# Mutating an antibody Fv against an Enterococcus rivorum protein

The target is the TfoX C-terminal domain-containing protein of Enterococcus rivorum, possibly just one domain of it: MKIEDVDGIGKVSSGKLKKVGIHTAEKLDEVGSKAAFLLVFENVDKSACLSFLYSLEAGCRRMRTVQLPLETKKDLQKFYKSLK

The starting antibody Fv, numbered sequentially along each chain, is: VH: EVQLQESGPSLVKPSQTLSLTCSVTGDSITRRLWSWIRKFPGNKLEYMGYIYSERSIDYHPSLKSRISITRDTSKNQYYLQLNSVTTEDTATYYCASYSPSVWGAGTTVTVSS VL: DIVLTQSPATLSVTPGDSVSLSCRASQSVSENLHWYQQKSHESPRLLIKYASQSLSGIPSRFSGSGSGTDFTLSINSVETEDFGMYFCQQSYELLSTFGGGTKLEIK

The two are predicted to dock like this:
């Protein structure tokens, strides 16, 4: 599945993922949301936000961001804050 | 500022295991993807693999059967193991971030009987 | 498997000459092509990222161009400190590959 075809990953977000070598949903699954976020944050967009991180995790799980478990969102938020 | 330092043996005998350590200072190793890169005597560079977590590891296909990259977050270190070495594994080994351009100083390893 | 072919293998020049180094990819890598310099006894240094993006602290005499399969690193008026190895790297695939290198040496 091409990365641009993943629900919740928009055209701008898929462009950023491609710039770091993530071209498919399967590669995103293998890398994981946190590592994919770090790749984009370090190499493409230092302003990458928490909602982008949520969309990557939701993409990995093939669900919408609003469907993410509360514990998952808390873990991702803790990770995101550790980068600031 | 993030700094990387390789350590390990400079001489390894054929058929043995090469083990190297990368010590990371200036940031937690959990906040980046880390890699091992080697340069052969002919000045060829090879990206050996990278690690973000114990489950998120990619290896060069030609090394996949004999390479292992691991980490220890409590020591802020990550490691290279290369099994069954031959003289063709003689190279300068670098630890590096996956982000562009943070490299260790490199360590030269000779595989010789 | 993406192969990067660098040419020439060795380039002998006099300081003050302008030179171009070639990197060709076996398949399109878009703009995901980066250039490194490595001097003797030093770690590689990133010169150009994403084909043509300049970096702070890198002399303006270094520039990059190309996309897809054909890429060029240009050095305008080579200085004595520029002699060494030059490598291209593709990051189109997450596990990247390097070119075989071009040695820039004094004539």
């Amino acid at each position: 599945m091409k990365i641009e075809d993943v629900d919740g990953i928009g055209k701008v977000s898929s462009g950023k993922l491609k710039k770091v070598g993530i071209h498919t949903a399967e590669k995103l699954d293998e890398v994981g949301s946190k590592a994919a976020f770090l790749l984009v944050f370090e190499n493409v967009d230092k302003s990458a936000c928490l909602s982008f991180l949520y969309s990557l995790e939701a993409g990995c799980r093939r669900m919408r961001t609003v469907q993410l478990p509360l514990e998952t969102k808390k873990d991702l938020q803790k990770f995101y804050k550790s980068l600031k | 500022e993030v700094q990387l330092q390789e350590s390990g043996p400079s001489l390894v005998k054929p058929s043995q295991t090469l083990s190297l350590t990368c010590s990371v200072t200036g940031d937690s190793i959990t906040r980046r993807l880390w890699s091992w890169i080697r340069k052969f005597p002919g000045n060829k560079l090879e990206y050996m693999g990278y690690i973000y977590s114990e489950r998120s590891i990619d290896y060069h296909p030609s090394l996949k059967s004999r390479i292992s990259i691991t980490r220890d977050t409590s020591k802020n270190q990550y490691y290279l193991q290369l099994n069954s070495v031959t003289t063709e594994d003689t190279a300068t080994y670098y630890c590096a971030s996956y982000s562009p351009s943070v490299w260790g100083a490199g360590t030269t390893v000779t595989v010789s009987s | 498997d993406i192969v990067l072919t660098q040419s020439p293998a060795t380039l002998s020049v006099t300081p003050g000459d302008s030179v171009s180094l070639s990197c060709r990819a076996s398949q399109s890598v878009s703009e995901n092509l980066h250039w490194y310099q490595q001097k003797s006894h030093e770690s590689p240094r990133l010169l150009i990222k994403y084909a043509s993006q300049s970096l702070s602290g890198i002399p303006s005499r270094f520039s990059g161009s190309g996309s897809g399969t054909d890429f060029t690193l240009s050095i305008n008026s080579v200085e004595t400190e520029d002699f060494g190895m030059y490598f291209c790297q593709q990051s189109y695939e997450l596990l990247s590959t390097f070119g075989g290198g071009t040695k820039l040496e004094i004539k």

All structures and binding effects described here are computed, and none has been measured.

Mutant 1. The prediction is that heavy-chain L to Y at position 33, with heavy-chain Y to N at position 98, greatly weakens binding. In the starting design, our first incumbent, L33 in CDR-H1 rests against target A35 and L39, and Y98 in CDR-H3 also meets L39. The mutant cannot be placed reliably, so its contacts are unknown. Tyrosine may crowd this hydrophobic patch, while the small, polar asparagine may leave it uncovered.

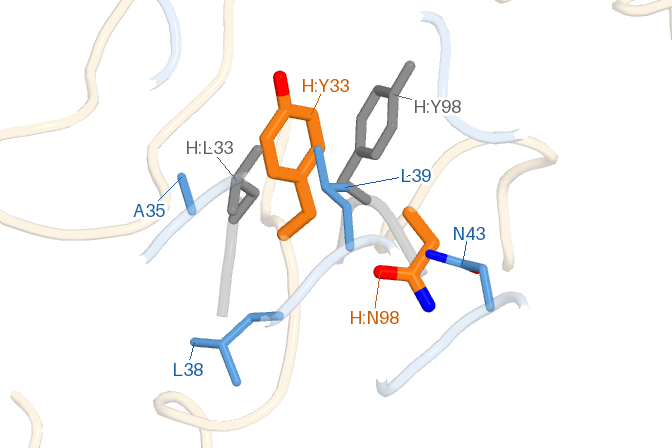
Heavy-chain L33Y and Y98N near target A35, L38, L39 and N43, with old side chains gray, new ones orange and target residues blue. Only one of the repeated predictions is pictured each time, with dashes for its possible hydrogen bonds; a bond that most other predictions lack is treated as absent in the text.

Mutant 2. With heavy-chain D to R at position 58 and light-chain Y to L at position 92, the complex is expected to form far less readily. D58 in CDR-H2 makes a salt bridge with target K27, although it also lies near target E30. Y92 in CDR-L3 lies against target H23 and hydrogen-bonds to it through its own backbone. No dependable complex emerges. Arginine could repel K27, and leucine lacks a ring to lay against H23.

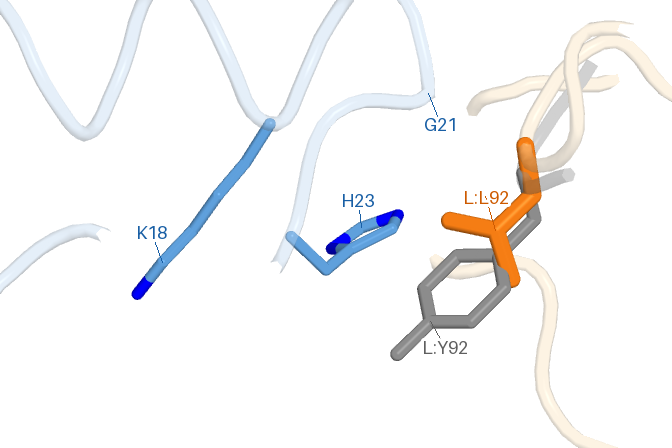
Light-chain Y92L near target K18, G21 and H23, with the mutant laid onto the earlier design's pose.

Mutant 3. In silico, heavy-chain P to G at position 100 with light-chain V to I at position 29 improves affinity over the incumbent. Neither position holds a steady target contact before or after, but heavy-chain S99 gains a hydrogen bond to target E42. Replacing rigid proline with flexible glycine may let CDR-H3 settle its neighboring serine into place, though the CDR-L1 isoleucine could also contribute. Both mutations are carried forward.

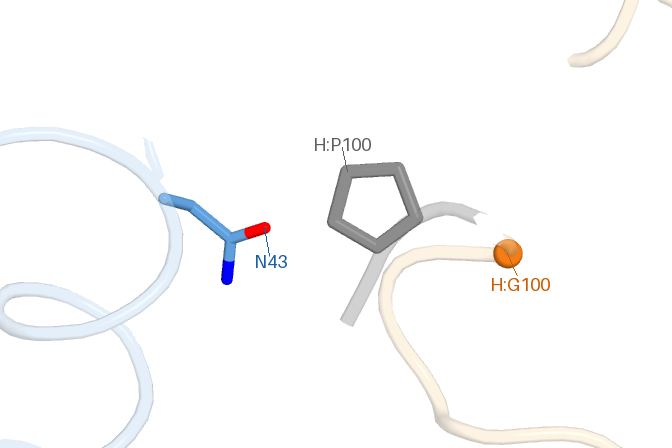
Heavy-chain P100G beside target N43.

Mutant 4. The binder takes heavy-chain Y to R at position 52 and light-chain Y to N at position 92. A severe impairment of binding is predicted. Y52 in CDR-H2 spreads its ring over target K34, A35 and L38, and the mutant's placement is uncertain. Arginine plausibly suits this largely nonpolar surface poorly, especially beside a lysine, and asparagine removes the ring at H23.

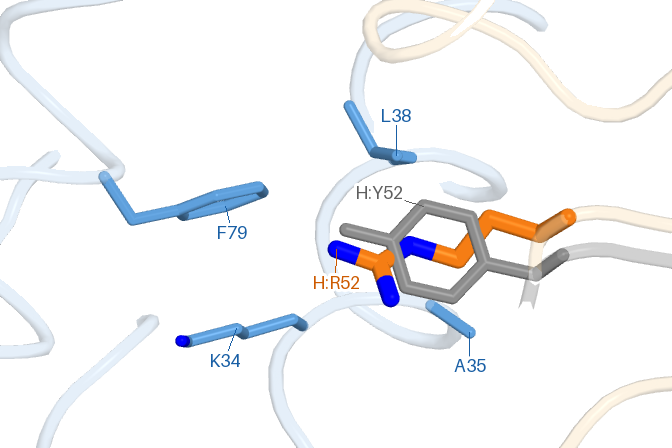
Heavy-chain Y52R near target K34, A35, L38 and F79.

Mutant 5. Light-chain N to K at position 32, with light-chain Y to F at position 92, is predicted to weaken binding sharply. N32 in CDR-L1 hydrogen-bonds to the backbone of target K19. The mutant yields no trustworthy structure. A new lysine facing target K18 and K19 is a likely liability, but we cannot separate that from the loss of Y92's hydroxyl.

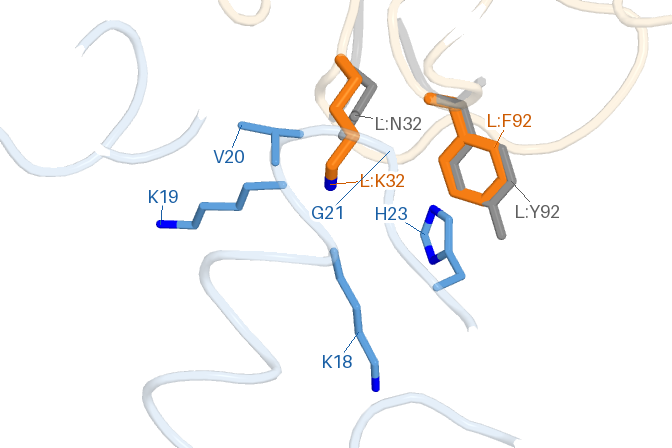
Light-chain Y92F and N32K near target K18, K19, V20, G21 and H23.

Mutant 6. If heavy-chain D to E at position 58 accompanies light-chain Y to L at position 92, the modelled complex forms much less readily. The longer E58 reaches target K27 for a salt bridge that the current incumbent lacks, while staying near E30. L92 keeps both contacts with H23, but light-chain N32 loses its bond to K19. These modest shifts do not explain so large a drop.

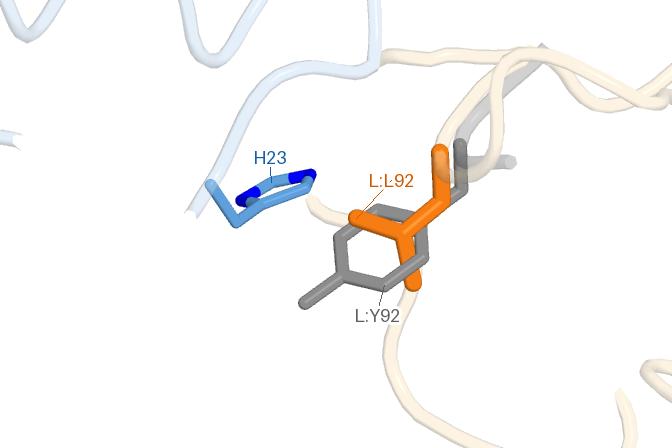
Light-chain Y92L beside target H23.

Mutant 7. For heavy-chain R to Y at position 32 with light-chain Y to H at position 92, computed affinity falls far below the incumbent's. R32 in CDR-H1 forms a salt bridge with target E42, whereas Y32 only leans against it. H92 preserves the H23 contacts, and light-chain N32 now touches K19 without the hydrogen bond. Losing the charge pair is a reasonable explanation, though not an isolated one.

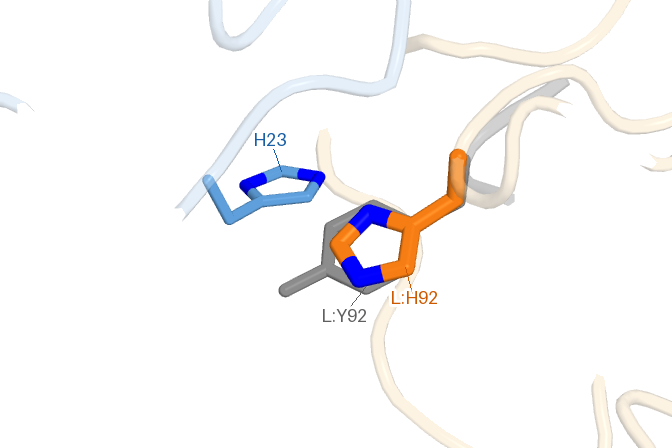
Light-chain Y92H beside target H23.

Mutant 8. The binder is changed by light-chain E to D at position 31 and light-chain Y to L at position 92. The expected result is a major impairment. E31 in CDR-L1 has no steady contact to lose, and the mutant cannot be positioned with confidence. Since aspartate keeps the charge, suspicion falls on replacing the tyrosine at H23, although the shorter acid might also matter.

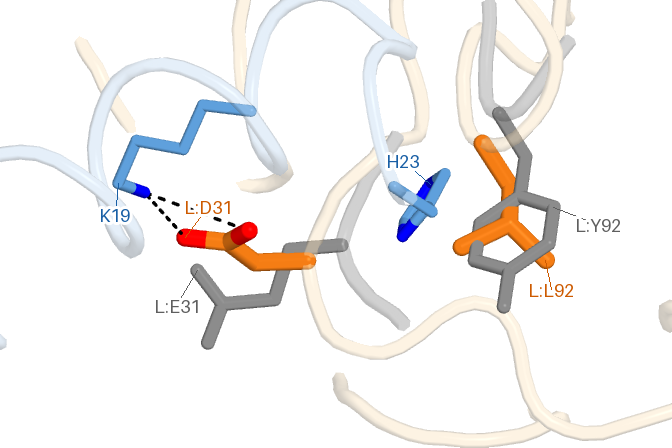
Light-chain Y92L and E31D near target K19 and H23.

Mutant 9. The prediction is that heavy-chain R to Y at position 32, with light-chain Y to S at position 92, weakens binding greatly. Unlike mutant 7, this one has no reliable bound arrangement. Both give up the charge facing target E42, but serine also offers H23 much less surface than histidine does, which may account for the difference.

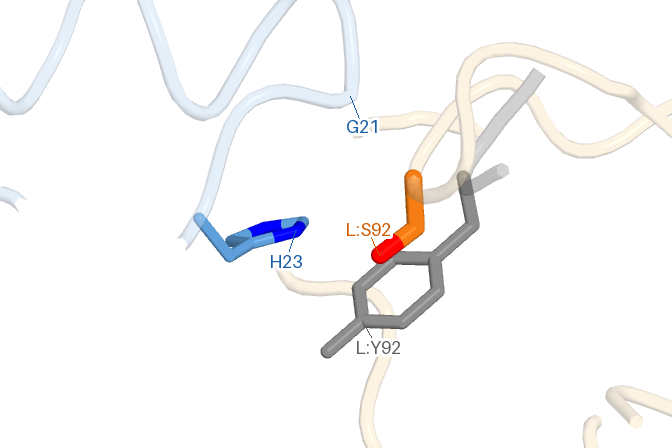
Light-chain Y92S near target G21 and H23.

Mutant 10. With heavy-chain R to W at position 31 and heavy-chain S to Y at position 56, the complex should form far less readily, according to the model. R31 in CDR-H1 hydrogen-bonds to the backbone of target S82 and rests on L83. S56 in CDR-H2 bonds to the backbone of target V31. The mutant's position is unresolved. Bulky rings probably fit badly where slender or small side chains reach the target's backbone.

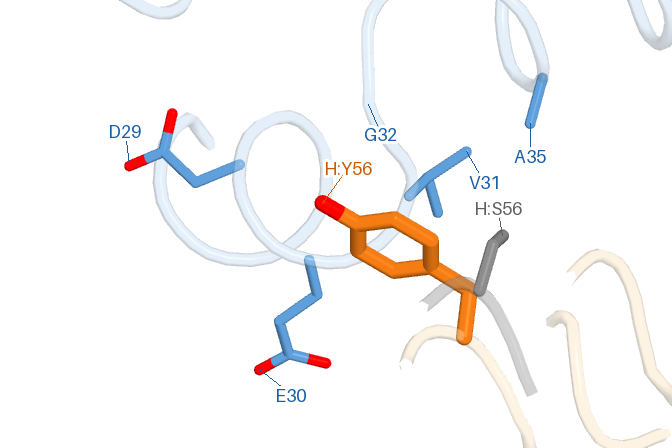
Heavy-chain S56Y near target D29, E30, V31, G32 and A35.

Mutant 11. In silico, light-chain Y to W at position 50 with light-chain Y to L at position 92 lowers affinity relative to the incumbent. Y50 in CDR-L2 lies on target K19 and hydrogen-bonds to its backbone. W50, lacking the hydroxyl, only lies there. L92 retains its backbone bond but no longer packs against H23, and light-chain N32 loses its bond to K19. Together these losses plausibly explain the decline.

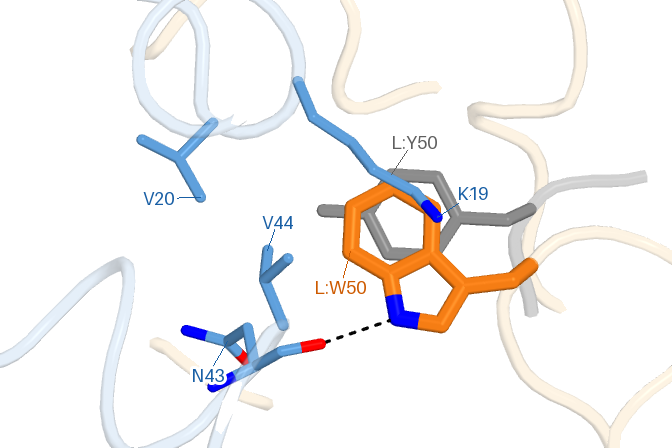
Light-chain Y50W near target K19, V20, N43 and V44.

Mutant 12. The binder receives heavy-chain S to K at position 99 and light-chain Y to S at position 92. What follows is a large predicted impairment. S99 sits against target E42 and hydrogen-bonds to it. Lysine looks like a natural partner for that acid, yet no convincing complex appears. It may be too long for the space, or losing Y92 may outweigh any benefit.

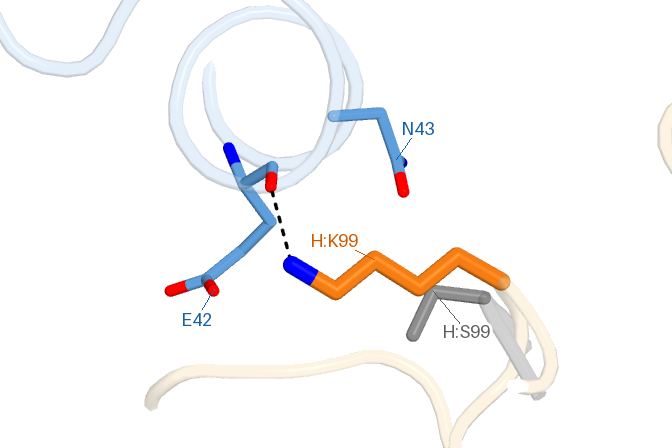
Heavy-chain S99K near target E42 and N43.

Mutant 13. Heavy-chain Y to H at position 52, with light-chain L to V at position 94, is expected to leave binding about unchanged. H52 keeps target A35 and L38 but lets go of K34. In CDR-L3, L94 touches target K27 and L39, while V94 touches G21 and L39. A smaller ring and a smaller aliphatic group seem sufficient to cover the hydrophobic patch. The incumbent stays.

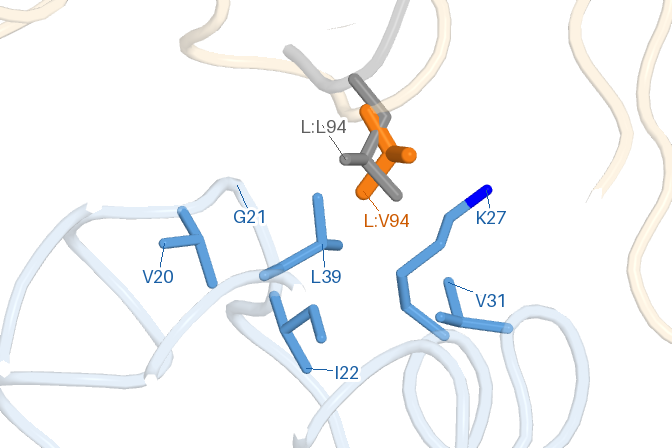
Light-chain L94V near target V20, G21, I22, K27, V31 and L39.

Mutant 14. Given light-chain N to V at position 32 and light-chain Q to E at position 53, the complex is predicted to form more readily. V32 gives up the backbone hydrogen bond and only grazes target K19. Position 53 in CDR-L2 brushes K19 both before and after. However, light-chain E31 gains a salt bridge with K19. Valine may let that pair form, and E53 adds negative charge nearby. Evidently N32's bond is dispensable here. Both mutations join the incumbent.

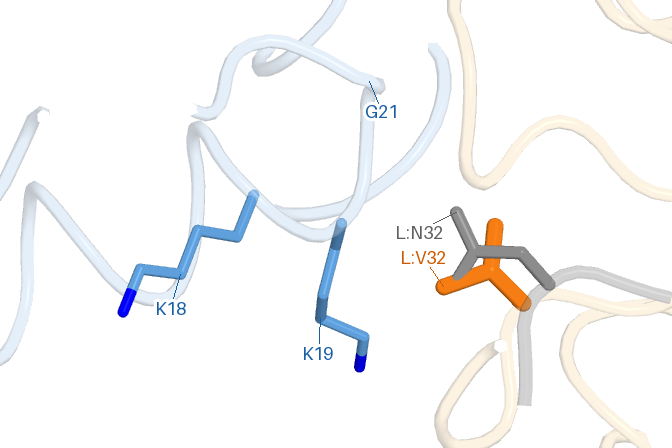
Light-chain N32V near target K18, K19 and G21.

Mutant 15. For heavy-chain Y to W at position 52 with light-chain L to Y at position 94, computed affinity declines steeply. Y52 covers target K34, A35 and L38, L94 meets L39, and the mutant has no dependable placement. Mutant 13 shrinks these same positions at little predicted cost, so overcrowding at one or both is a sensible inference.

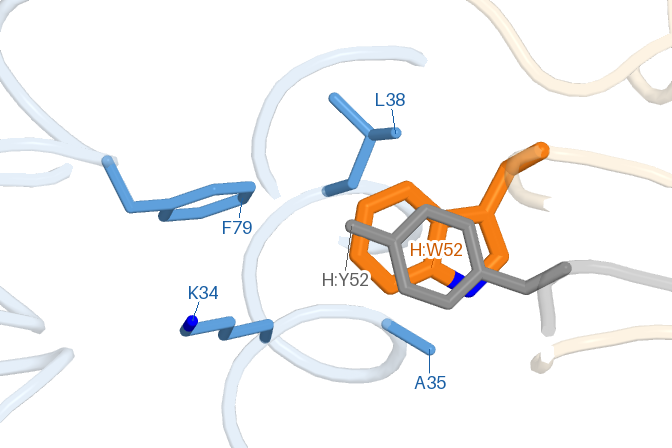
Heavy-chain Y52W near target K34, A35, L38 and F79.

Mutant 16. The binder is changed by heavy-chain R to K at position 31 and light-chain S to D at position 30. The predicted effect on binding is enhancement. K31 keeps the bond to target S82's backbone and the contact with L83. Position 30 in CDR-L1 makes no steady contact either way. The contacts do not explain the gain, though another acid in the loop facing K19 might help at a distance. Both mutations are kept.

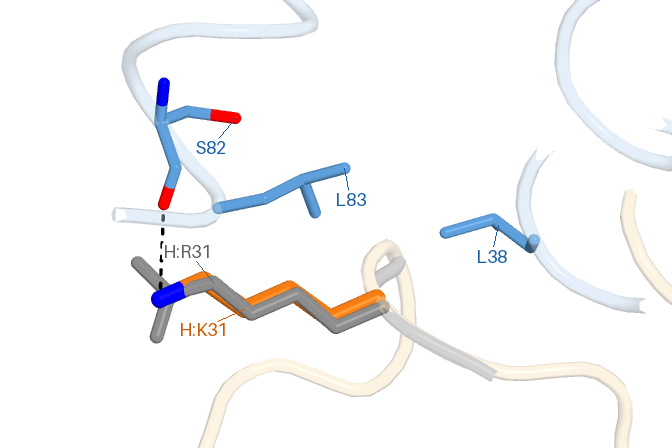
Heavy-chain R31K near target L38, S82 and L83.

Mutant 17. The prediction is that light-chain K to D at position 49, with light-chain Y to D at position 92, weakens binding considerably. Framework residue K49 skims target E42 and N43, while D49 makes no steady contact. D92 keeps the backbone bond to H23 but trades packing for an additional hydrogen bond. That trade may be unfavorable, and reversing a charge near E42 could add repulsion.

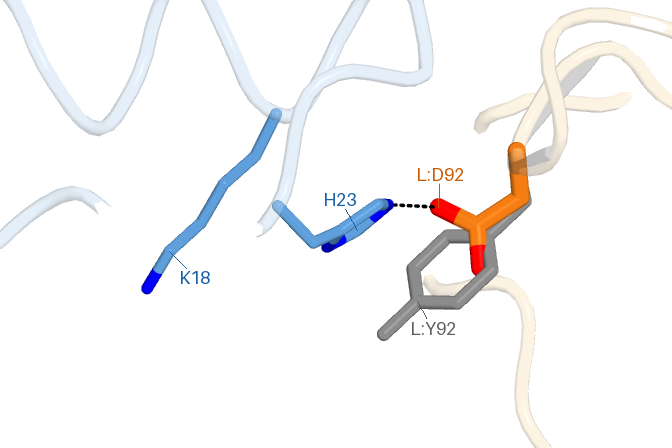
Light-chain Y92D near target K18 and H23.

The best design overall is mutant 16, with a confidently modelled interface and far better predicted binding than the start. It carries heavy-chain R31K and P100G, and light-chain V29I, S30D, N32V and Q53E: VH: EVQLQESGPSLVKPSQTLSLTCSVTGDSITKRLWSWIRKFPGNKLEYMGYIYSERSIDYHPSLKSRISITRDTSKNQYYLQLNSVTTEDTATYYCASYSGSVWGAGTTVTVSS VL: DIVLTQSPATLSVTPGDSVSLSCRASQSIDEVLHWYQQKSHESPRLLIKYASESLSGIPSRFSGSGSGTDFTLSINSVETEDFGMYFCQQSYELLSTFGGGTKLEIK

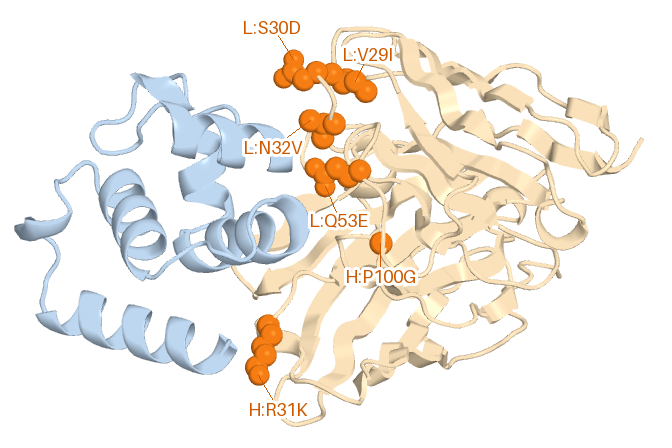
The final complex, with the target pale blue, the binder pale orange and side chains that differ from the start as orange spheres.

The predictions favor moderately sized hydrophobic and aromatic groups over target A35, L38 and L39, supplied by heavy-chain L33, Y52 and Y98 and light-chain L94. Around this patch they favor complementary charges: heavy-chain R32 at target E42, heavy-chain D58 at K27, and light-chain E31 at K19, with further acids nearby. Hydrogen bonds come from small heavy-chain serines, S56 to V31's backbone and S99 to E42, from slender heavy-chain K31 to S82's backbone, and from light-chain Y50 to K19's backbone.

The predictions also favor keeping light-chain Y92 against H23. Every mutant replacing it fares worse, although each carries a second mutation. They argue against bulkier rings at the hydrophobic patch or the backbone contacts, positive charges facing the target's lysines, and removing the positive charge beside E42. The predicted gains all come from mutants that preserve the central contacts and adjust the loops around them.